Researcher: Which surface of the target, a bacterial DUF4143 domain-containing protein, does this nanobody cover?

The target sequence is MVNFILENAEGKVVGIEVKASSTVTGRDFKGLHALSEAIGKRFHRGIVLYTGTENIPFGKYLHALPVSYLWTYGTKKQNRK

The starting nanobody is QVQLQESGGGLVQPGGSLRLSCTASESMFNILNIGWYRQISGKERELVARIISVFSKLDYSDSVKGRFTITRDNTKNTVYLQMNSLKRGDTAVYYCNALRFADGELNPIWGQGTQVTVSS

Predicted structure:
Amino acid sequence: MVNFILENAEGKVVGIEVKASSTVTGRDFKGLHALSEAIGKRFHRGIVLYTGTENIPFGKYLHALPVSYLWTYGTKKQNRK
Amino acid sequence: QVQLQESGGGLVQPGGSLRLSCTASESMFNILNIGWYRQISGKERELVARIISVFSKLDYSDSVKGRFTITRDNTKNTVYLQMNSLKRGDTAVYYCNALRFADGELNPIWGQGTQVTVSS
Repeated sequence: MVNFILENAEGKVVGIEVKASSTVTGRDFKGLHALSEAIGKRFHRGIVLYTGTENIPFGKYLHALPVSYLWTYGTKKQNRK
Repeated sequence: QVQLQESGGGLVQPGGSLRLSCTASESMFNILNIGWYRQISGKERELVARIISVFSKLDYSDSVKGRFTITRDNTKNTVYLQMNSLKRGDTAVYYCNALRFADGELNPIWGQGTQVTVSS
């Protein structure tokens, strides 16, 4: 089941699932596949946020991302150019 | 390609208020988080406030809690920082930052910065 939907003004959709596990498989994308089939061309991207550490592609428009990225990525030091 | 444009900085007396704006050149659609960082002269850039877009969750540094408020207007692709009860220690260059995920890549995007000076 898709937990979150982001939609832009043009009606395009990003679907997001959250999994409380450090592992992810293709089955974790079942809800995102169902969303994609239901809305067709409006489907832009699917993301599973999980507790692992890697950004893992599961297709051109499907990725598993570490949930920690939401808080930590982009806060890196600013001394380096 | 996404660009961020800040505005609203300036000179203000202690106890005063300013409102910063950050407008993205495209929809917030691909933005996983967006917020404000500042660089106090002689120090490293530090978090001020951000929105975790996926959860609509707000994250503030301890030094600004209760004084600053971050808000978002998705129809204008704009994030605001309302800064109240300003102190001399808030003097810094304030930068907008967004974490964009698109085309399989995570990219931090930084604005050019806007100066906030708190002085009598």

Modeller: It covers a largely hydrophobic face, made of strand residues such as the target's Phe4, Val14, Ile16 and Ile47, a short helix carrying Tyr69, Leu70 and Trp71, and the following loop at Tyr73. All three CDR loops take part, and numbering runs sequentially along each chain. Structures and outcomes here are computed, not measured, with every effect resting on a structure prediction model's score for the interface. Each variant is compared with the best design so far, the parent sequence.

Researcher: What does N33W do in CDR1?

Modeller: It ranks lower. The binder's Asn33 hydrogen bonds to the backbone of the target's Leu70, whereas with tryptophan the model cannot place the binder reliably. A bulky ring probably suits this site less than a small amide that can reach the main chain.

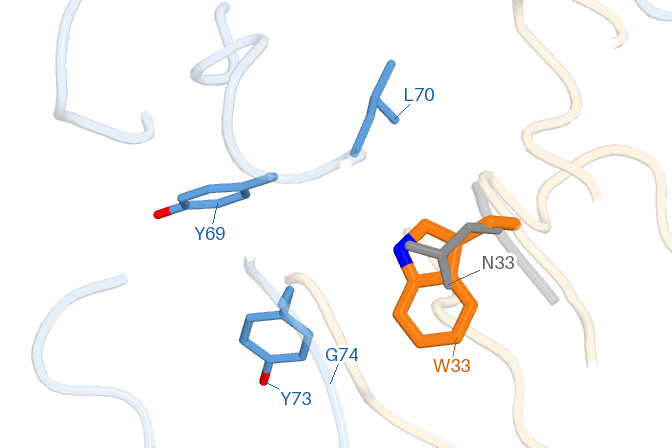
N33W is shown near the target's Tyr69, Leu70, Tyr73 and Gly74, with the old side chain gray, the new one orange and target residues blue. Throughout, dashed lines are the polar contacts of just the one model drawn; some don't hold up in repeat predictions, and the text doesn't count them.

Researcher: How about N30A, R50S and G104R, one in each CDR?

Modeller: The result is a predicted loss. In the parent sequence, Arg50 lies against the target's Trp71 and hydrogen bonds to its backbone, while Asn30 grazes the target's His44, and Gly104 its Arg45, Asn55 and His63. The variant's placement is uncertain. Serine may be too short to replace Arg50, or the new arginine may be repelled by Arg45.

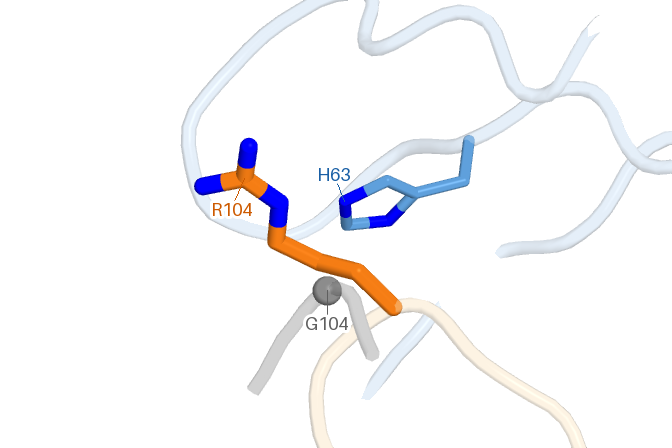
G104R is drawn beside the target's His63.

Researcher: And R50N in CDR2, with L99I and D103Q in CDR3?

Modeller: That variant is inferior by the score and yields no dependable complex. It shortens Arg50 again, reshapes Leu99, which rests on the target's Tyr69 and Tyr73, and removes the negative charge of Asp103 near the target's Arg45. Any of these could contribute.

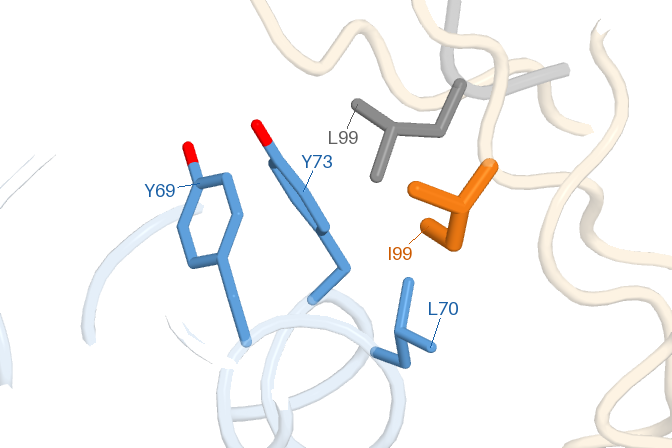
L99I appears with the target's Tyr69, Leu70 and Tyr73.

Researcher: What happens with L32V and N33D in CDR1, plus L99R?

Modeller: The modelled interaction gets weaker, and the binding arrangement becomes unclear. Leu32 and Asn33 both meet the target's Leu70 in the parent sequence. Valine has less reach, aspartate cannot donate a side-chain hydrogen bond, and arginine brings charge to the target's two tyrosines. Their effects cannot be separated.

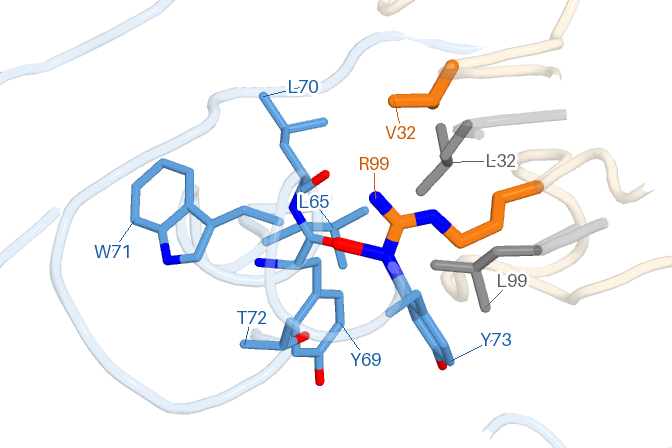
L99R and L32V are shown with the target's Leu65 and Tyr69 through Tyr73.

Researcher: Suppose we combine I52L and L58I in CDR2 with E105P in CDR3?

Modeller: This is predicted to diminish binding, with no trustworthy structure to inspect. Of the three original residues, only Ile52 consistently contacts the target, at Leu70 and Trp71. Its shape may matter, but proline could equally distort CDR3.

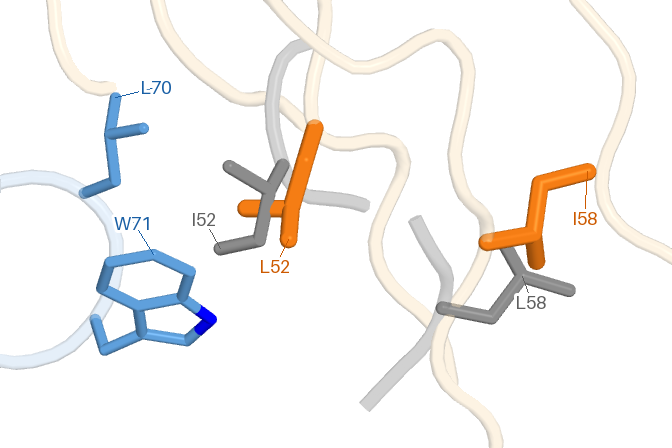
I52L and L58I are pictured with the target's Leu70 and Trp71.

Researcher: What about I52P and V54I in CDR2, with R100L in CDR3?

Modeller: The ranking is about the same, so the parent sequence stays. Pro52 keeps the contacts with the target's Leu70 and Trp71, and Ile54 adds Phe4 to valine's partners, Ile16 and Leu70. Residue 100 makes no lasting contact either way. The binder's Leu32 shifts from Leu70 to Tyr69, and its Asn33 gains contacts with both, without net benefit.

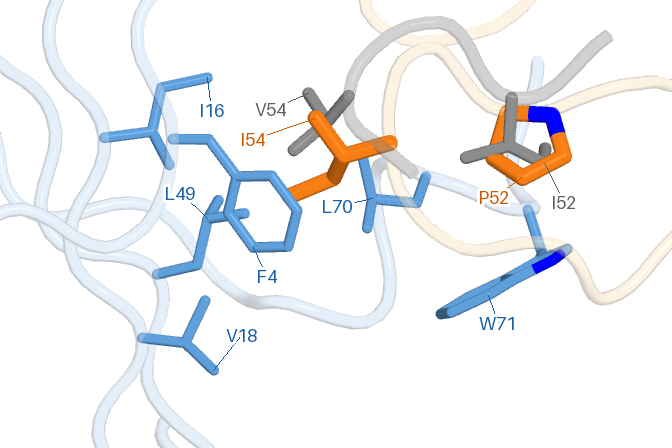
V54I and I52P are displayed with the target's Phe4, Ile16, Val18, Leu49, Leu70 and Trp71.

Researcher: And I52P alone?

Modeller: Alone, it ranks lower. Isoleucine's contacts with the target's Leu70 and Trp71 give way to an uncertain placement. Proline offers less side chain and constrains the backbone, and the previous variant suggests that V54I, R100L or both can offset the cost.

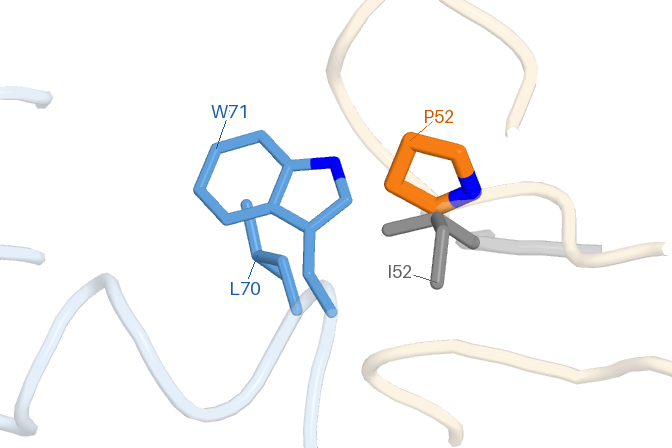
I52P is seen beside the target's Leu70 and Trp71.

Researcher: How does L32F fare in CDR1?

Modeller: It is essentially level by the score and is not kept. The ring retains leucine's contact with the target's Leu70 and also reaches Leu6, Ile16 and Ile47. Meanwhile, the binder's Asn33 settles closer against Leu70, but its Phe29 loses the target's Lys12 and Val13. There seems to be room for a larger hydrophobe, possibly at a neighbour's expense.

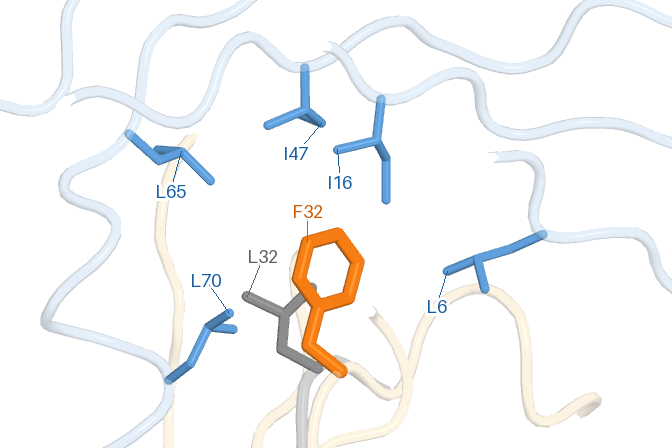
L32F is drawn among the target's Leu6, Ile16, Ile47, Leu65 and Leu70.

Researcher: What comes of N33D, I52V and D103P together?

Modeller: They give a predicted loss, and the model finds no convincing arrangement. Asn33 gives up its hydrogen-bond donor beside the target's Leu70, Ile52 is trimmed against Leu70 and Trp71, and proline replaces the aspartate near Arg45. The individual costs are unknown.

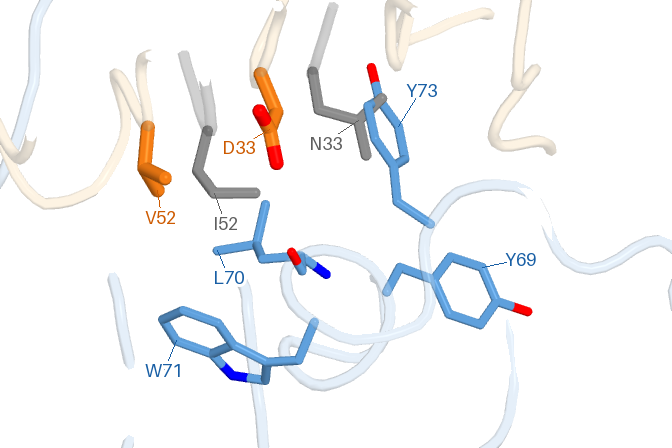
N33D and I52V appear with the target's Tyr69, Leu70, Trp71 and Tyr73.

Researcher: What does F29I do in CDR1?

Modeller: It is predicted to boost binding and joins the parent sequence. Phenylalanine touches the target's Glu7, Asn8, Lys12, Val13, Val14 and His44. Isoleucine drops Lys12 and Val13, keeps the rest and adds Leu6. A compact hydrophobe may sit more comfortably on these strands, although the contacts alone do not explain the gain.

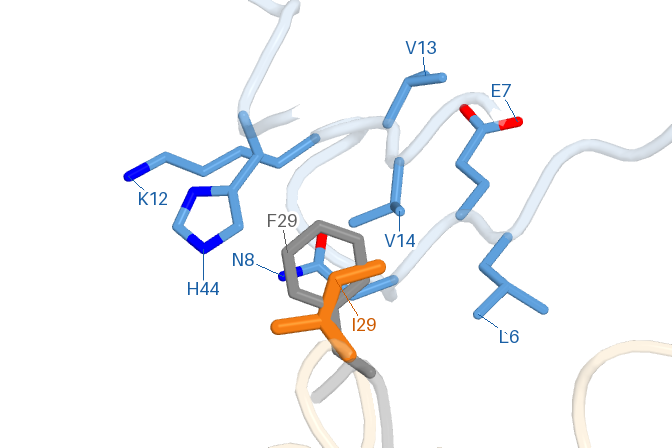
F29I is shown against the target's Leu6, Glu7, Asn8, Lys12, Val13, Val14 and His44.

Researcher: How about S53R in CDR2, with L106M and P108D in CDR3?

Modeller: The variant ranks higher, and all three are carried forward. Arg53 lies against the target's Leu6, which serine only brushes, and flexible Met106 adds Leu65 to leucine's contact with Tyr69. Pro108 meets the target's Gln78 in the parent sequence, while Asp108 just skims Tyr73 and Gly74. Elsewhere, the binder's Tyr37, Val54 and Leu99 pick up Gly74, Phe4 and Leu70 respectively, and its Ile29 leaves Leu6. Longer side chains may improve coverage, but no single substitution can take the credit.

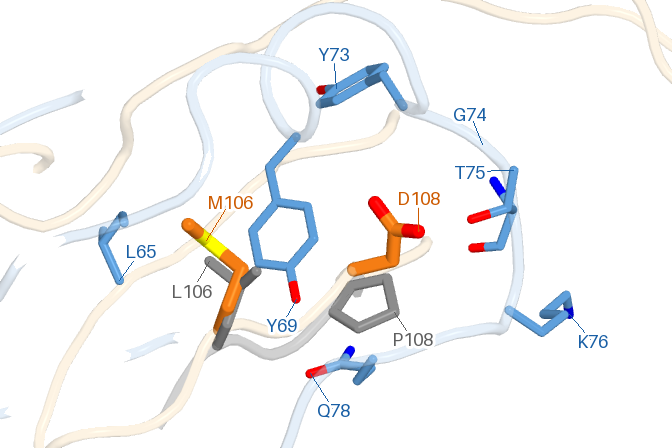
L106M and P108D are pictured with the target's Leu65, Tyr69, Tyr73 through Lys76, and Gln78.

Researcher: And L32I in CDR1?

Modeller: The modelled interaction weakens. Leucine sits firmly on the target's Leu70, but isoleucine only grazes Leu70 and Ile47, and the binder's Leu99 also loses Leu70. Since phenylalanine is tolerated here, branching next to the backbone may be the problem, leaving too little bulk further out.

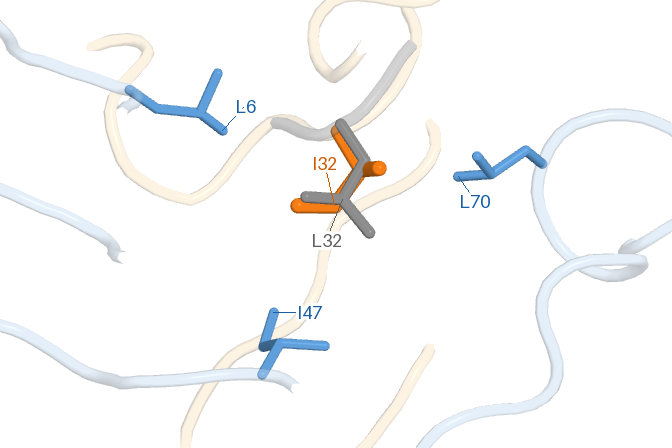
L32I is displayed near the target's Leu6, Ile47 and Leu70.

Researcher: What is the effect of I29N in the same loop?

Modeller: It brings a large predicted loss. Asparagine keeps the target's Asn8, Val14 and His44 but gives up Glu7, Lys12 and Val13, which isoleucine reaches in the current parent sequence. The binder's Phe101 also loses the target's Ile47. Despite the polar residues around it, position 29 apparently needs a nonpolar side chain to cover Val14 and its neighbours.

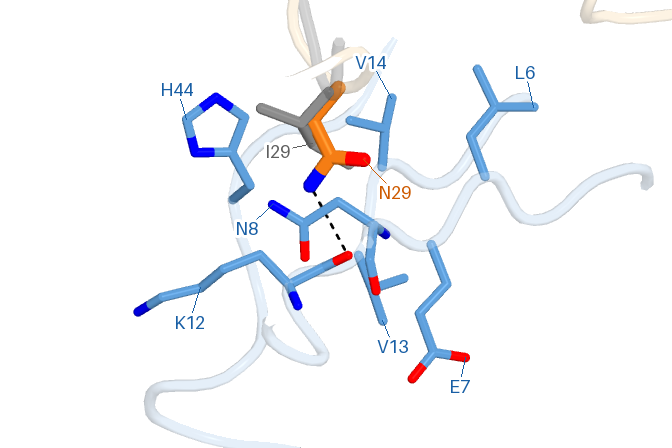
I29N is drawn with the target's Leu6, Glu7, Asn8, Lys12, Val13, Val14 and His44.

Researcher: How does N97W do at the base of CDR3?

Modeller: It is superior by the score and enters the parent sequence. Asparagine hardly reaches the target's Gly74, whereas tryptophan lies against both Tyr73 and Gly74. Glycine leaves the backbone exposed, which plausibly suits a broad, flat ring. The binder's Asp108 also gains the target's Gln78, while its Met106 loses Leu65.

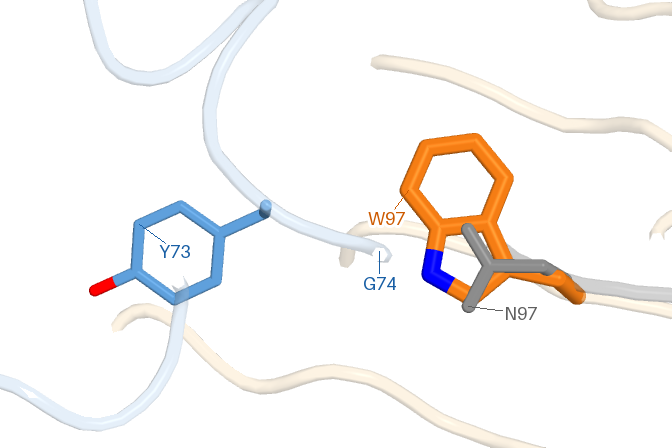
N97W is shown beside the target's Tyr73 and Gly74.

Researcher: What about I29L, I52K and D108W, across the three CDRs?

Modeller: That combination ranks far lower. Leu29 keeps isoleucine's contacts and adds the target's Leu6. Lys52 still meets Leu70 and Trp71, but puts a charge on a hydrophobic surface. Trp108 trades aspartate's hydrogen bonds to Gln78 and the Gly74 backbone for one to the Thr72 backbone, and the binder's Leu99 and Met106 lose the target's Tyr73. The charge and the lost bonds are both suspects, and plentiful contacts evidently do not ensure a good fit.

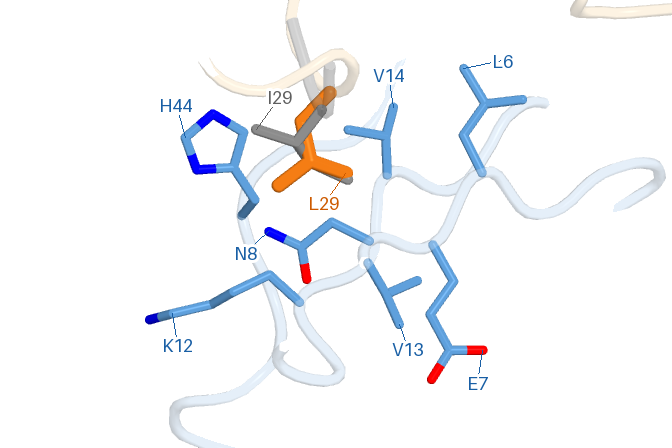
I29L appears with the target's Leu6, Glu7, Asn8, Lys12, Val13, Val14 and His44.

Researcher: And D108G by itself?

Modeller: It is predicted to diminish binding. Glycine loses aspartate's hydrogen bonds to the target's Gly74 and Gln78 and keeps only a faint contact with Tyr73. The binder's Trp97 slips off Tyr73, and its Tyr37 and Trp110 leave Gly74. New contacts from the binder's Arg50, Trp97 and Met106 do not compensate, suggesting that Asp108 helps hold this target loop against several binder residues.

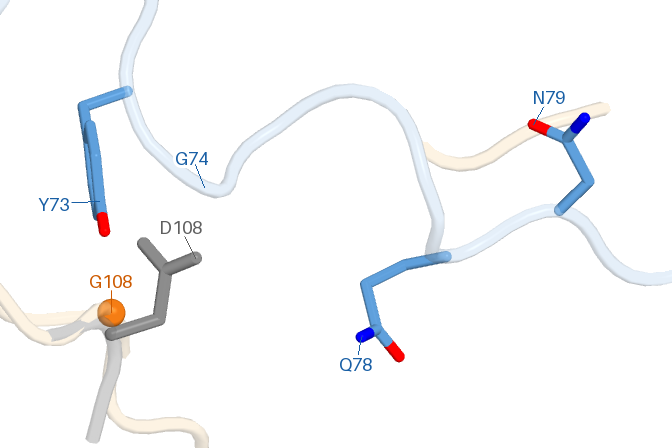
D108G is seen with the target's Tyr73, Gly74, Gln78 and Asn79.

Researcher: What does L99P do in CDR3?

Modeller: The modelled interaction gets much weaker. Leu99 rests against the target's Tyr73, but with proline no reliable complex emerges. Proline shortens the side chain and removes a backbone hydrogen-bond donor, so it may disturb both that contact and the shape of CDR3.

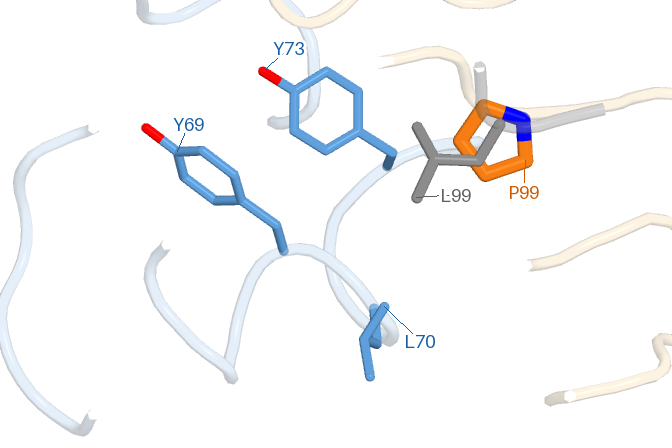
L99P, with the variant overlaid on the parent's pose, is shown near the target's Tyr69, Leu70 and Tyr73.

Researcher: Which design is best overall?

Modeller: The one carrying F29I, S53R, N97W, L106M and P108D ranks far higher than the start, with a confidently predicted interface.

Its sequence is QVQLQESGGGLVQPGGSLRLSCTASESMINILNIGWYRQISGKERELVARIIRVFSKLDYSDSVKGRFTITRDNTKNTVYLQMNSLKRGDTAVYYCWALRFADGEMNDIWGQGTQVTVSS

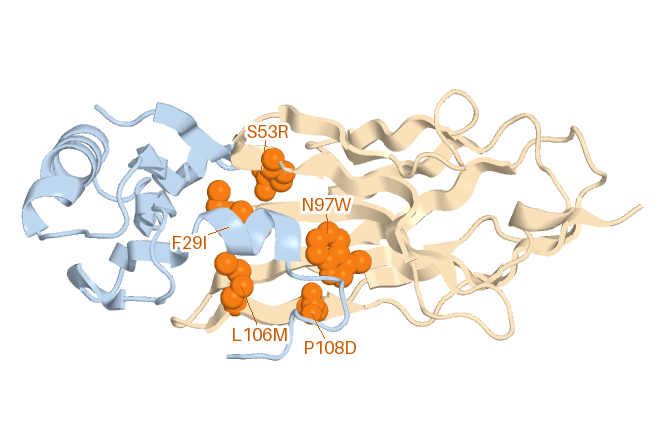
The whole final complex has the target in pale blue, the binder in pale orange and side chains that differ from the start as orange spheres.

Researcher: What does this target want from a binder?

Modeller: The predictions favor hydrophobic cover around the target's Leu70 and Trp71, supplied by the binder's Leu32, Ile52, Val54 and Phe55, with Arg50 against Trp71 and Asn33 bonding to the Leu70 backbone. On the target's strands, they favor a compact hydrophobe at binder position 29, isoleucine doing best. The binder's Phe101 covers the target's Ile47 and Leu65, though neither it nor Phe55 is varied here.

Along the target's Tyr73 to Gln78 loop, they favor a broad aromatic at binder position 97, leucine at 99 and a hydrogen-bonding aspartate at 108. Arg53 and Met106 are supported only as part of a group.

They argue against asparagine at binder position 29, isoleucine at 32, tryptophan at 33, glycine at 108, proline at 99 and an uncompensated proline at 52. Shortening Arg50 or placing a charge at 52 also looks unfavorable, though that evidence comes only from combined substitutions.